Biochemist: The site on RhaS, an HTH-type transcriptional activator, mixes acidic and basic side chains with aromatic rings on a mostly helical surface. How does an antibody Fv cover the rings while satisfying the charges?

The target: MSRRTFTRHFHKATGMTVVEWLVSERLRRGRELLETTSLSVETIAEKIGFHTATSFRQHFRHRHQVSPRDWRKTFGETA

The starting Fv, numbered sequentially along each chain: VH: EVQLQQSGAELVRPGALVKLSCKASGFDFTSFAIHWVKQRPEQGLELIGWILAYNGRAIYDPKFQDKASITADTSSNTAYLQLSSLTSEDTAVYYCARLSGISLGYWGQGTTLTVSS VL: DIKMTQSPSSMSASLGESVTITCKASRDISKYLSWYQQKPWKSPKTLIYYASNLADGVPSRFSGSGSGQDYSLTISSLESDDTATYYCLQRNSKLATFGSGTKLELK

Backbone model:
Amino acid sequence: MSRRTFTRHFHKATGMTVVEWLVSERLRRGRELLETTSLSVETIAEKIGFHTATSFRQHFRHRHQVSPRDWRKTFGETA
Amino acid sequence: EVQLQQSGAELVRPGALVKLSCKASGFDFTSFAIHWVKQRPEQGLELIGWILAYNGRAIYDPKFQDKASITADTSSNTAYLQLSSLTSEDTAVYYCARLSGISLGYWGQGTTLTVSS
Amino acid sequence: DIKMTQSPSSMSASLGESVTITCKASRDISKYLSWYQQKPWKSPKTLIYYASNLADGVPSRFSGSGSGQDYSLTISSLESDDTATYYCLQRNSKLATFGSGTKLELK
Repeated sequence: MSRRTFTRHFHKATGMTVVEWLVSERLRRGRELLETTSLSVETIAEKIGFHTATSFRQHFRHRHQVSPRDWRKTFGETA
Repeated sequence: EVQLQQSGAELVRPGALVKLSCKASGFDFTSFAIHWVKQRPEQGLELIGWILAYNGRAIYDPKFQDKASITADTSSNTAYLQLSSLTSEDTAVYYCARLSGISLGYWGQGTTLTVSS
Repeated sequence: DIKMTQSPSSMSASLGESVTITCKASRDISKYLSWYQQKPWKSPKTLIYYASNLADGVPSRFSGSGSGQDYSLTISSLESDDTATYYCLQRNSKLATFGSGTKLELK
């Protein structure tokens, strides 16, 4: 299967590009770490595969309309 | 356009069980919490709890832990509030709401529940 | 649990006057406070978020202030359309807590 054929089938099956899906999965993991750990936003960005914490913050705010810090404040399981 | 469309008014008898619905559209249902808020006649707003649809985690105000059950169905983008062992104290308007930043920026139209013998 | 004490519970004021509604938190809530307006038979509407930020489409005669435990909403140049009940909401913890509400009527 060619790269172009796979990408087209992936988009048809999921409604998103491979890149969009990867960002979505990284953000999902980031949400979980924000909720369940006290790791810094910088450490979380690195662990989930964002090149920079700035990029993580930008994508997270675009997706959730709130900063990672505020997500943790609102939905965190730990104190 | 963000919308939260709630189910219609309910008239039920004491001791019954009711399930209210809140259908979300115009946003990624799995990226936001849905909150449920109770307002008794001529009373203030009370948070019942909230749910994160992506993992099903629900948190309740202690006053409602034995009264309310909050669930979500990601296939239909719908949150549910189930209320059990209904009494006259449960007569209220029930709202669902979604965060915008740190505030509840989007609200459903409300569902009136009347518990009458 | 964070308790919110909102005052006054009700008030009357004249067109063009300025009024202030207060909410006091039982602990520091670090400006994680929002203000809502609710008109009869309507869902609440956000006025102010993060203590002082005006929500989109809200007239600038509404303003919020405060920090720590003490917060206020000021409505200047009251209009008849401002007849409503006003609520604060804290969200410095997993469970948000509403103030008890302030019913404002115009004379």

Structural biologist: Every structure and outcome here is computed, so the effects are plausible predictions that nobody has verified. The starting design is our first reference.

Biochemist: Round one is light-chain N92→E + K94→R. N92 hydrogen-bonds to target K73, and K94 only grazes the target around G76. Does binding rise?

Structural biologist: No, predicted binding stays about flat, and the reference stands. E92 forms a salt bridge with K73, and R94 hydrogen-bonds to the target E77 backbone. Perhaps competition from water leaves these polar contacts little net value.

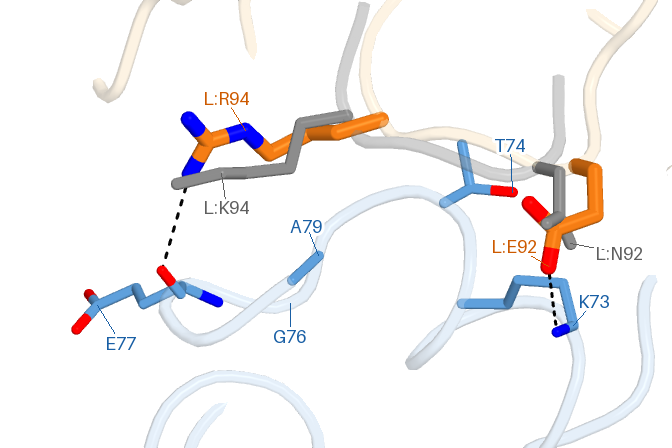
Light-chain N92→E + K94→R near target K73 and E77, with old side chains gray, new ones orange and target residues blue. The close-ups each come from a single predicted structure, whose polar contacts are dashed; the text follows the consensus of the predictions, so the two can differ.

Biochemist: Round two is heavy-chain L99→M + light-chain K94→R. L99 rests against target F75, while K94 has only glancing contacts. Does this reduce binding?

Structural biologist: No, predicted binding increases greatly, and this becomes the reference. M99 still meets F75, and R94 again bonds to the target E77 backbone. Flexible methionine may fit the ring better than branched leucine, though neither mutation is isolated.

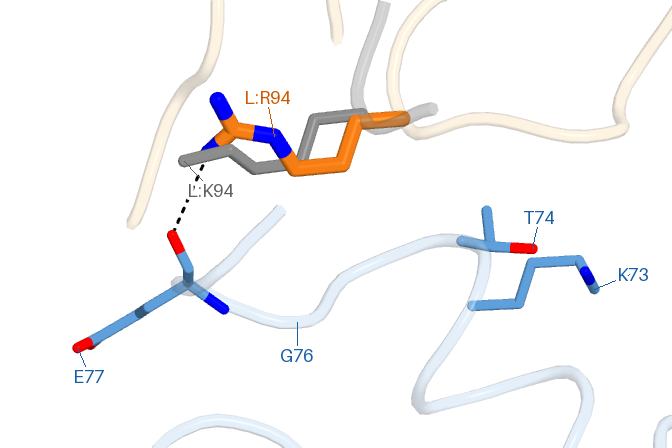
Light-chain K94→R beside target K73, T74, G76 and E77.

Biochemist: In light-chain Y32→F + N92→R, the tyrosine hydrogen-bonds to target D70 and lies against D70 and K73, while N92 bonds to K73. Is affinity gained or lost?

Structural biologist: Much of the predicted affinity is lost. F32 keeps the packing but has no hydroxyl for D70, and R92 hardly reaches K73, whose charge probably repels it. Heavy-chain N55 also loses its hydrogen bond to target E35.

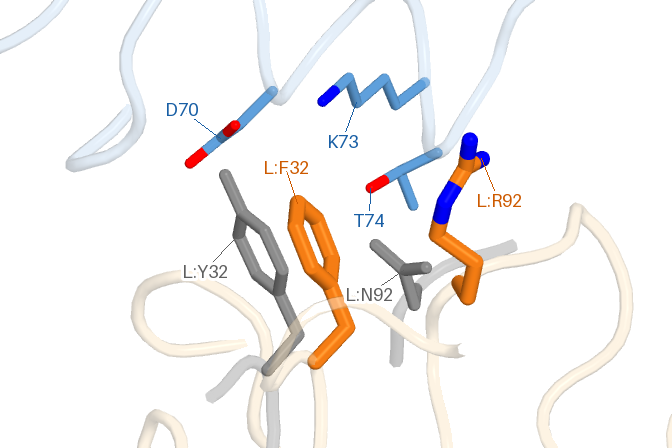
Light-chain Y32→F + N92→R beside target D70, K73 and T74.

Biochemist: Consider heavy-chain A33→R + R98→S. A33 touches target F75, and R98 hydrogen-bonds to target Q65. Would I be ordering a better or a worse binder?

Structural biologist: A far worse one, by prediction. The variant cannot be placed reliably, so its contacts are unknown. Arginine may crowd F75, and serine is probably too short to reach Q65.

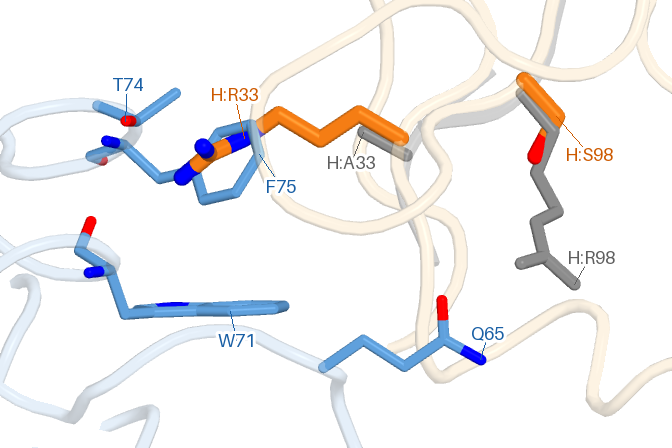
Heavy-chain A33→R + R98→S, overlaid on the reference pose, near target Q65 and F75.

Biochemist: Heavy-chain F32 lies against target H64 and Q65. Heavy-chain Y54 spans target R28, R31, E32 and E35, hydrogen-bonding to E35 and the E32 backbone. Predict how F32→N + Y54→W affects complex formation.

Structural biologist: It is predicted to be strongly disfavoured. N32 trades ring packing for a hydrogen bond to the H64 backbone, and W54 keeps E35 but loses R28 and the E32 backbone bond. Those losses seem to outweigh gains elsewhere, including a salt bridge from heavy-chain R57 to target E77.

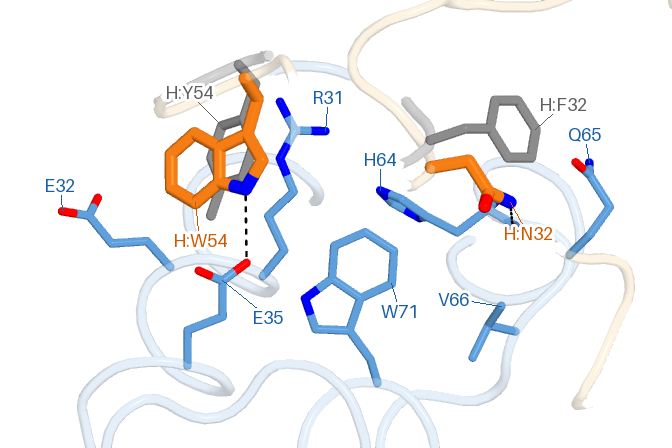
Heavy-chain F32→N + Y54→W with target R31, E32, E35, H64 and Q65.

Biochemist: Next comes heavy-chain G101→Y + light-chain Y32→N. G101 skims target Q65 and V66, and Y32 holds target D70 and K73. Does binding go up?

Structural biologist: No, it is predicted to fall steeply. Y101 lies against Q65 and bonds to it backbone to backbone, but the shorter N32 scarcely reaches D70 or K73. Heavy-chain Y54 also loses much of its packing, which may add to the cost.

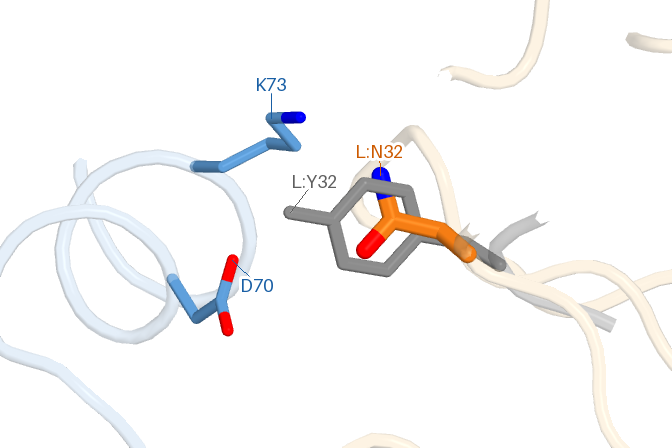
Light-chain Y32→N beside target D70 and K73.

Biochemist: Take heavy-chain S100→D + light-chain Y32→W. S100 only brushes target Q65, and Y32 has its hydrogen bond to target D70. Does the pair weaken binding?

Structural biologist: Yes, severely, in the model. D100 finds no lasting contact, and W32 lies against target V66 instead. The bulkier ring may not fit where tyrosine sits.

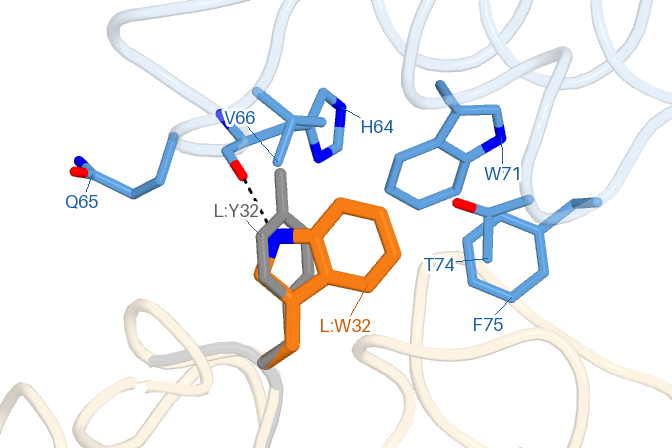
Light-chain Y32→W, with the reference binder overlaid on the variant's pose, near target Q65, V66 and W71.

Biochemist: Heavy-chain R57 forms a salt bridge with target E35, bonds to the target F75 backbone and touches target E77. Light-chain R94 bonds to the E77 backbone. Does heavy-chain R57→N + light-chain R94→Y lose or gain affinity?

Structural biologist: It loses heavily in predicted affinity, and no trustworthy arrangement emerges. Removing positive charge beside these glutamates is a plausible cause.

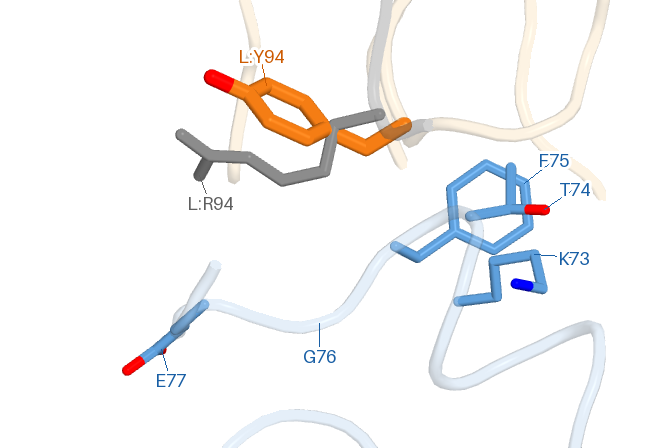
Light-chain R94→Y, overlaid on the reference pose, near target F75, G76 and E77.

Biochemist: Suppose I order heavy-chain F32→Y + M99→E. F32 contacts target H64 and Q65, and M99 contacts target F75. Better or worse than the reference?

Structural biologist: Worse; predicted binding clearly drops. Y32 bonds to the target R63 backbone and keeps H64, but both it and heavy-chain R98 let go of Q65. E99 sits against target W71 and F75, where shielding a charge from water is probably costly.

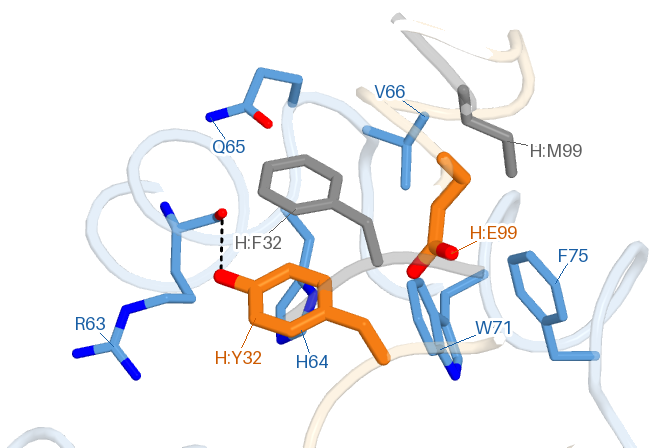
Heavy-chain F32→Y + M99→E with target R63, H64, Q65, W71 and F75.

Biochemist: What does heavy-chain F32→Y + light-chain N92→E do to complex formation? F32 leans on target H64 and Q65, and N92 bonds to target K73.

Structural biologist: The model strongly disfavours it. Y32 keeps both neighbours and bonds to the target R63 backbone, and E92 forms a salt bridge with K73. Heavy-chain R57 loses its packing against target E77, but the contacts hardly explain so large a drop.

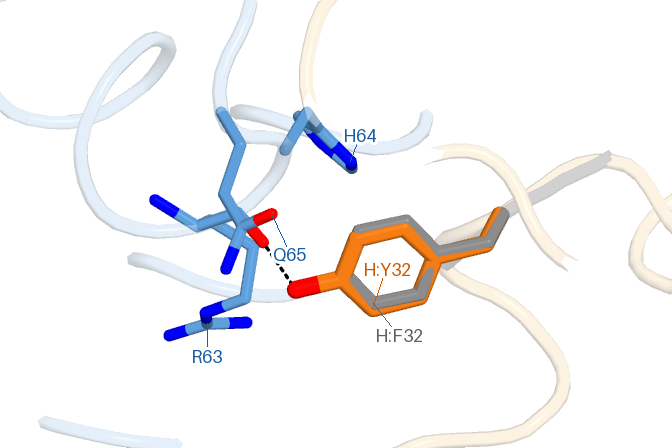
Heavy-chain F32→Y beside target R63, H64 and Q65.

Biochemist: Now heavy-chain L52→R + light-chain R91→Q. L52 covers target W71 and F75, and R91 lies along target T74. Does binding rise?

Structural biologist: No, predicted binding falls sharply. R52 leaves the rings for a salt bridge with target E35, while heavy-chain N55 and R57 lose their bonds to that glutamate. Q91 hardly meets T74. The design seemingly gives up hydrophobic cover just to swap partners for E35.

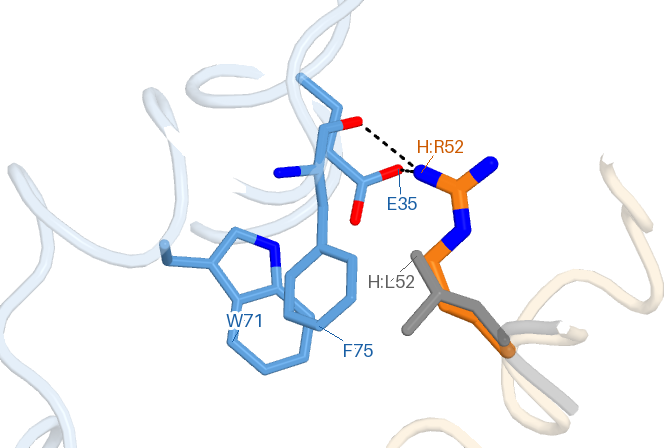
Heavy-chain L52→R with target E35, W71 and F75.

Biochemist: Does heavy-chain F32→W + L52→S reduce binding? F32 sits against target H64 and Q65, and L52 against target W71 and F75.

Structural biologist: Yes, the predicted reduction is large, and the variant's position is too uncertain to assign contacts. Serine would presumably leave the rings uncovered, and tryptophan may be too big beside H64.

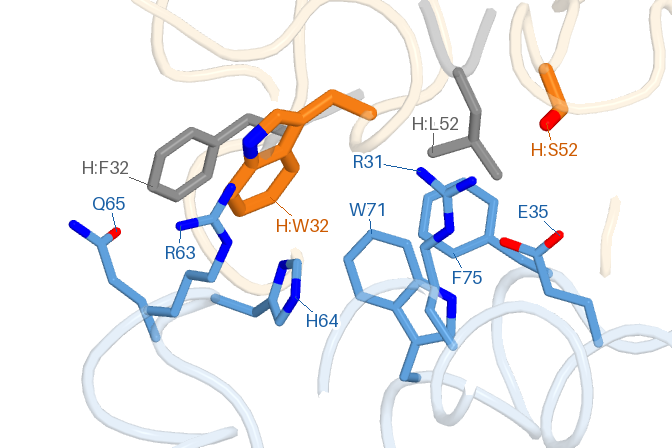
Heavy-chain F32→W + L52→S near target H64, Q65, W71 and F75.

Biochemist: And heavy-chain S100→Q + light-chain R94→K? S100 grazes target Q65, and R94 bonds to the target E77 backbone. A loss or a gain in affinity?

Structural biologist: A clear predicted gain, making this the reference. Q100 still only grazes Q65. The restored K94 bonds to the target G76 backbone and lies against G76 and E77, while heavy-chain R57 gains a salt bridge with E77. A closer fit to that loop may help, but the credit cannot be divided.

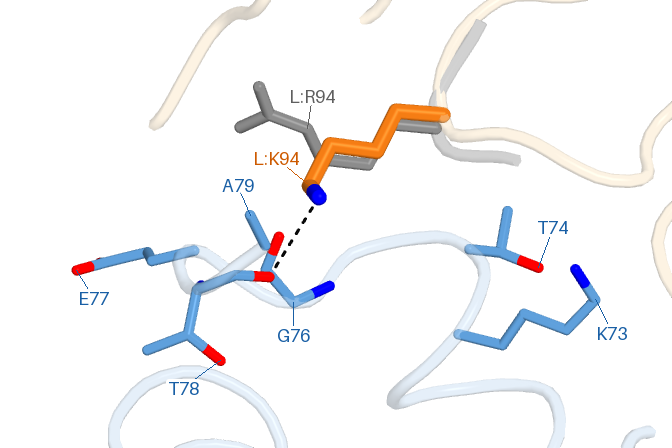
Light-chain R94→K beside target G76, E77 and T78.

Biochemist: I could order heavy-chain Q100→R + G101→E. Both old residues skim target Q65, and G101 also skims target V66. Does it bind better or worse?

Structural biologist: Far worse, by prediction. R100 remains peripheral, while E101 gains a salt bridge with target R61 and a backbone bond with Q65. Heavy-chain Y54 loses its bond to the target E32 backbone. The contacts explain little, though the loop may need glycine's flexibility.

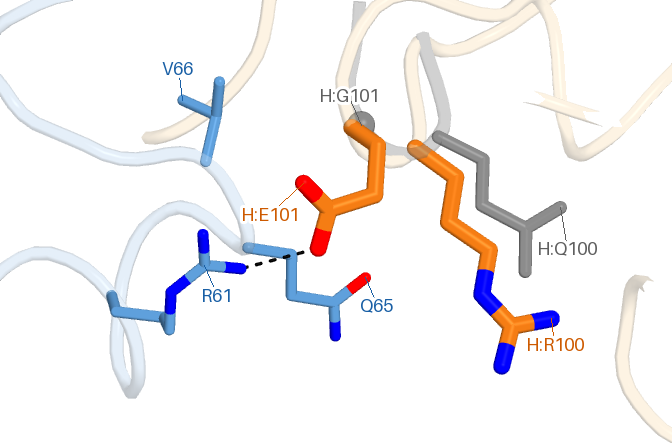
Heavy-chain Q100→R + G101→E with target R61, Q65 and V66.

Biochemist: Predict complex formation for heavy-chain W50→Y + light-chain K94→Y. W50 rests on target F75, and K94 holds target G76 and E77.

Structural biologist: It is predicted to be heavily disfavoured. The Fv sits differently, with Y50 against target T74 and Y94 against target Q65 and V66. The smaller ring, the lost charge or both may unseat it.

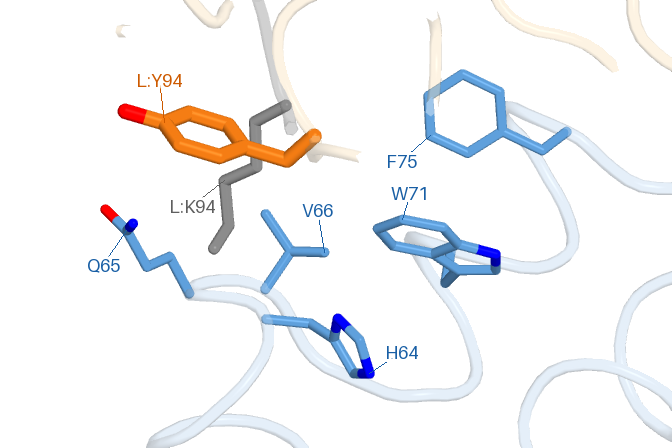
Light-chain K94→Y, with the reference binder overlaid on the variant's pose, near target Q65, V66 and F75.

Biochemist: Which design is best overall?

Structural biologist: The one from round thirteen, which differs from the start by heavy-chain L99→M + S100→Q. It has a confidently modelled interface and is predicted to bind far better than the start.

Its sequence: VH: EVQLQQSGAELVRPGALVKLSCKASGFDFTSFAIHWVKQRPEQGLELIGWILAYNGRAIYDPKFQDKASITADTSSNTAYLQLSSLTSEDTAVYYCARMQGISLGYWGQGTTLTVSS VL: DIKMTQSPSSMSASLGESVTITCKASRDISKYLSWYQQKPWKSPKTLIYYASNLADGVPSRFSGSGSGQDYSLTISSLESDDTATYYCLQRNSKLATFGSGTKLELK

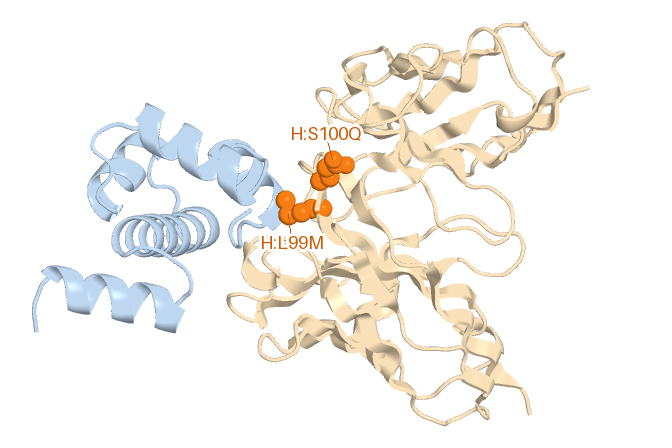
The whole final complex, with the target pale blue, the binder pale orange and side chains that differ from the start as orange spheres.

Biochemist: So what does this target want?

Structural biologist: The mutations come in pairs, so preferences at single positions are inferences. The predictions favour a nonpolar cradle for target F75, built from heavy-chain A33, W50, L52 and M99. L52 and M99 also cover target W71, and M99 reaches target V66.

Around that core, they favour heavy-chain tyrosine 54 and asparagine 55 bonding to target E35, arginine 57 bridging E35 and target E77, and phenylalanine 32 and arginine 98 at target Q65. On the light-chain side, they favour tyrosine 32 for target D70, arginine 91 along target T74, asparagine 92 for target K73, and a basic residue at 94.

They argue against putting charged or small polar residues in the cradle, resizing the aromatic side chains, or replacing heavy-chain G101. Above all, they give no reason to chase a new salt bridge at the expense of existing packing.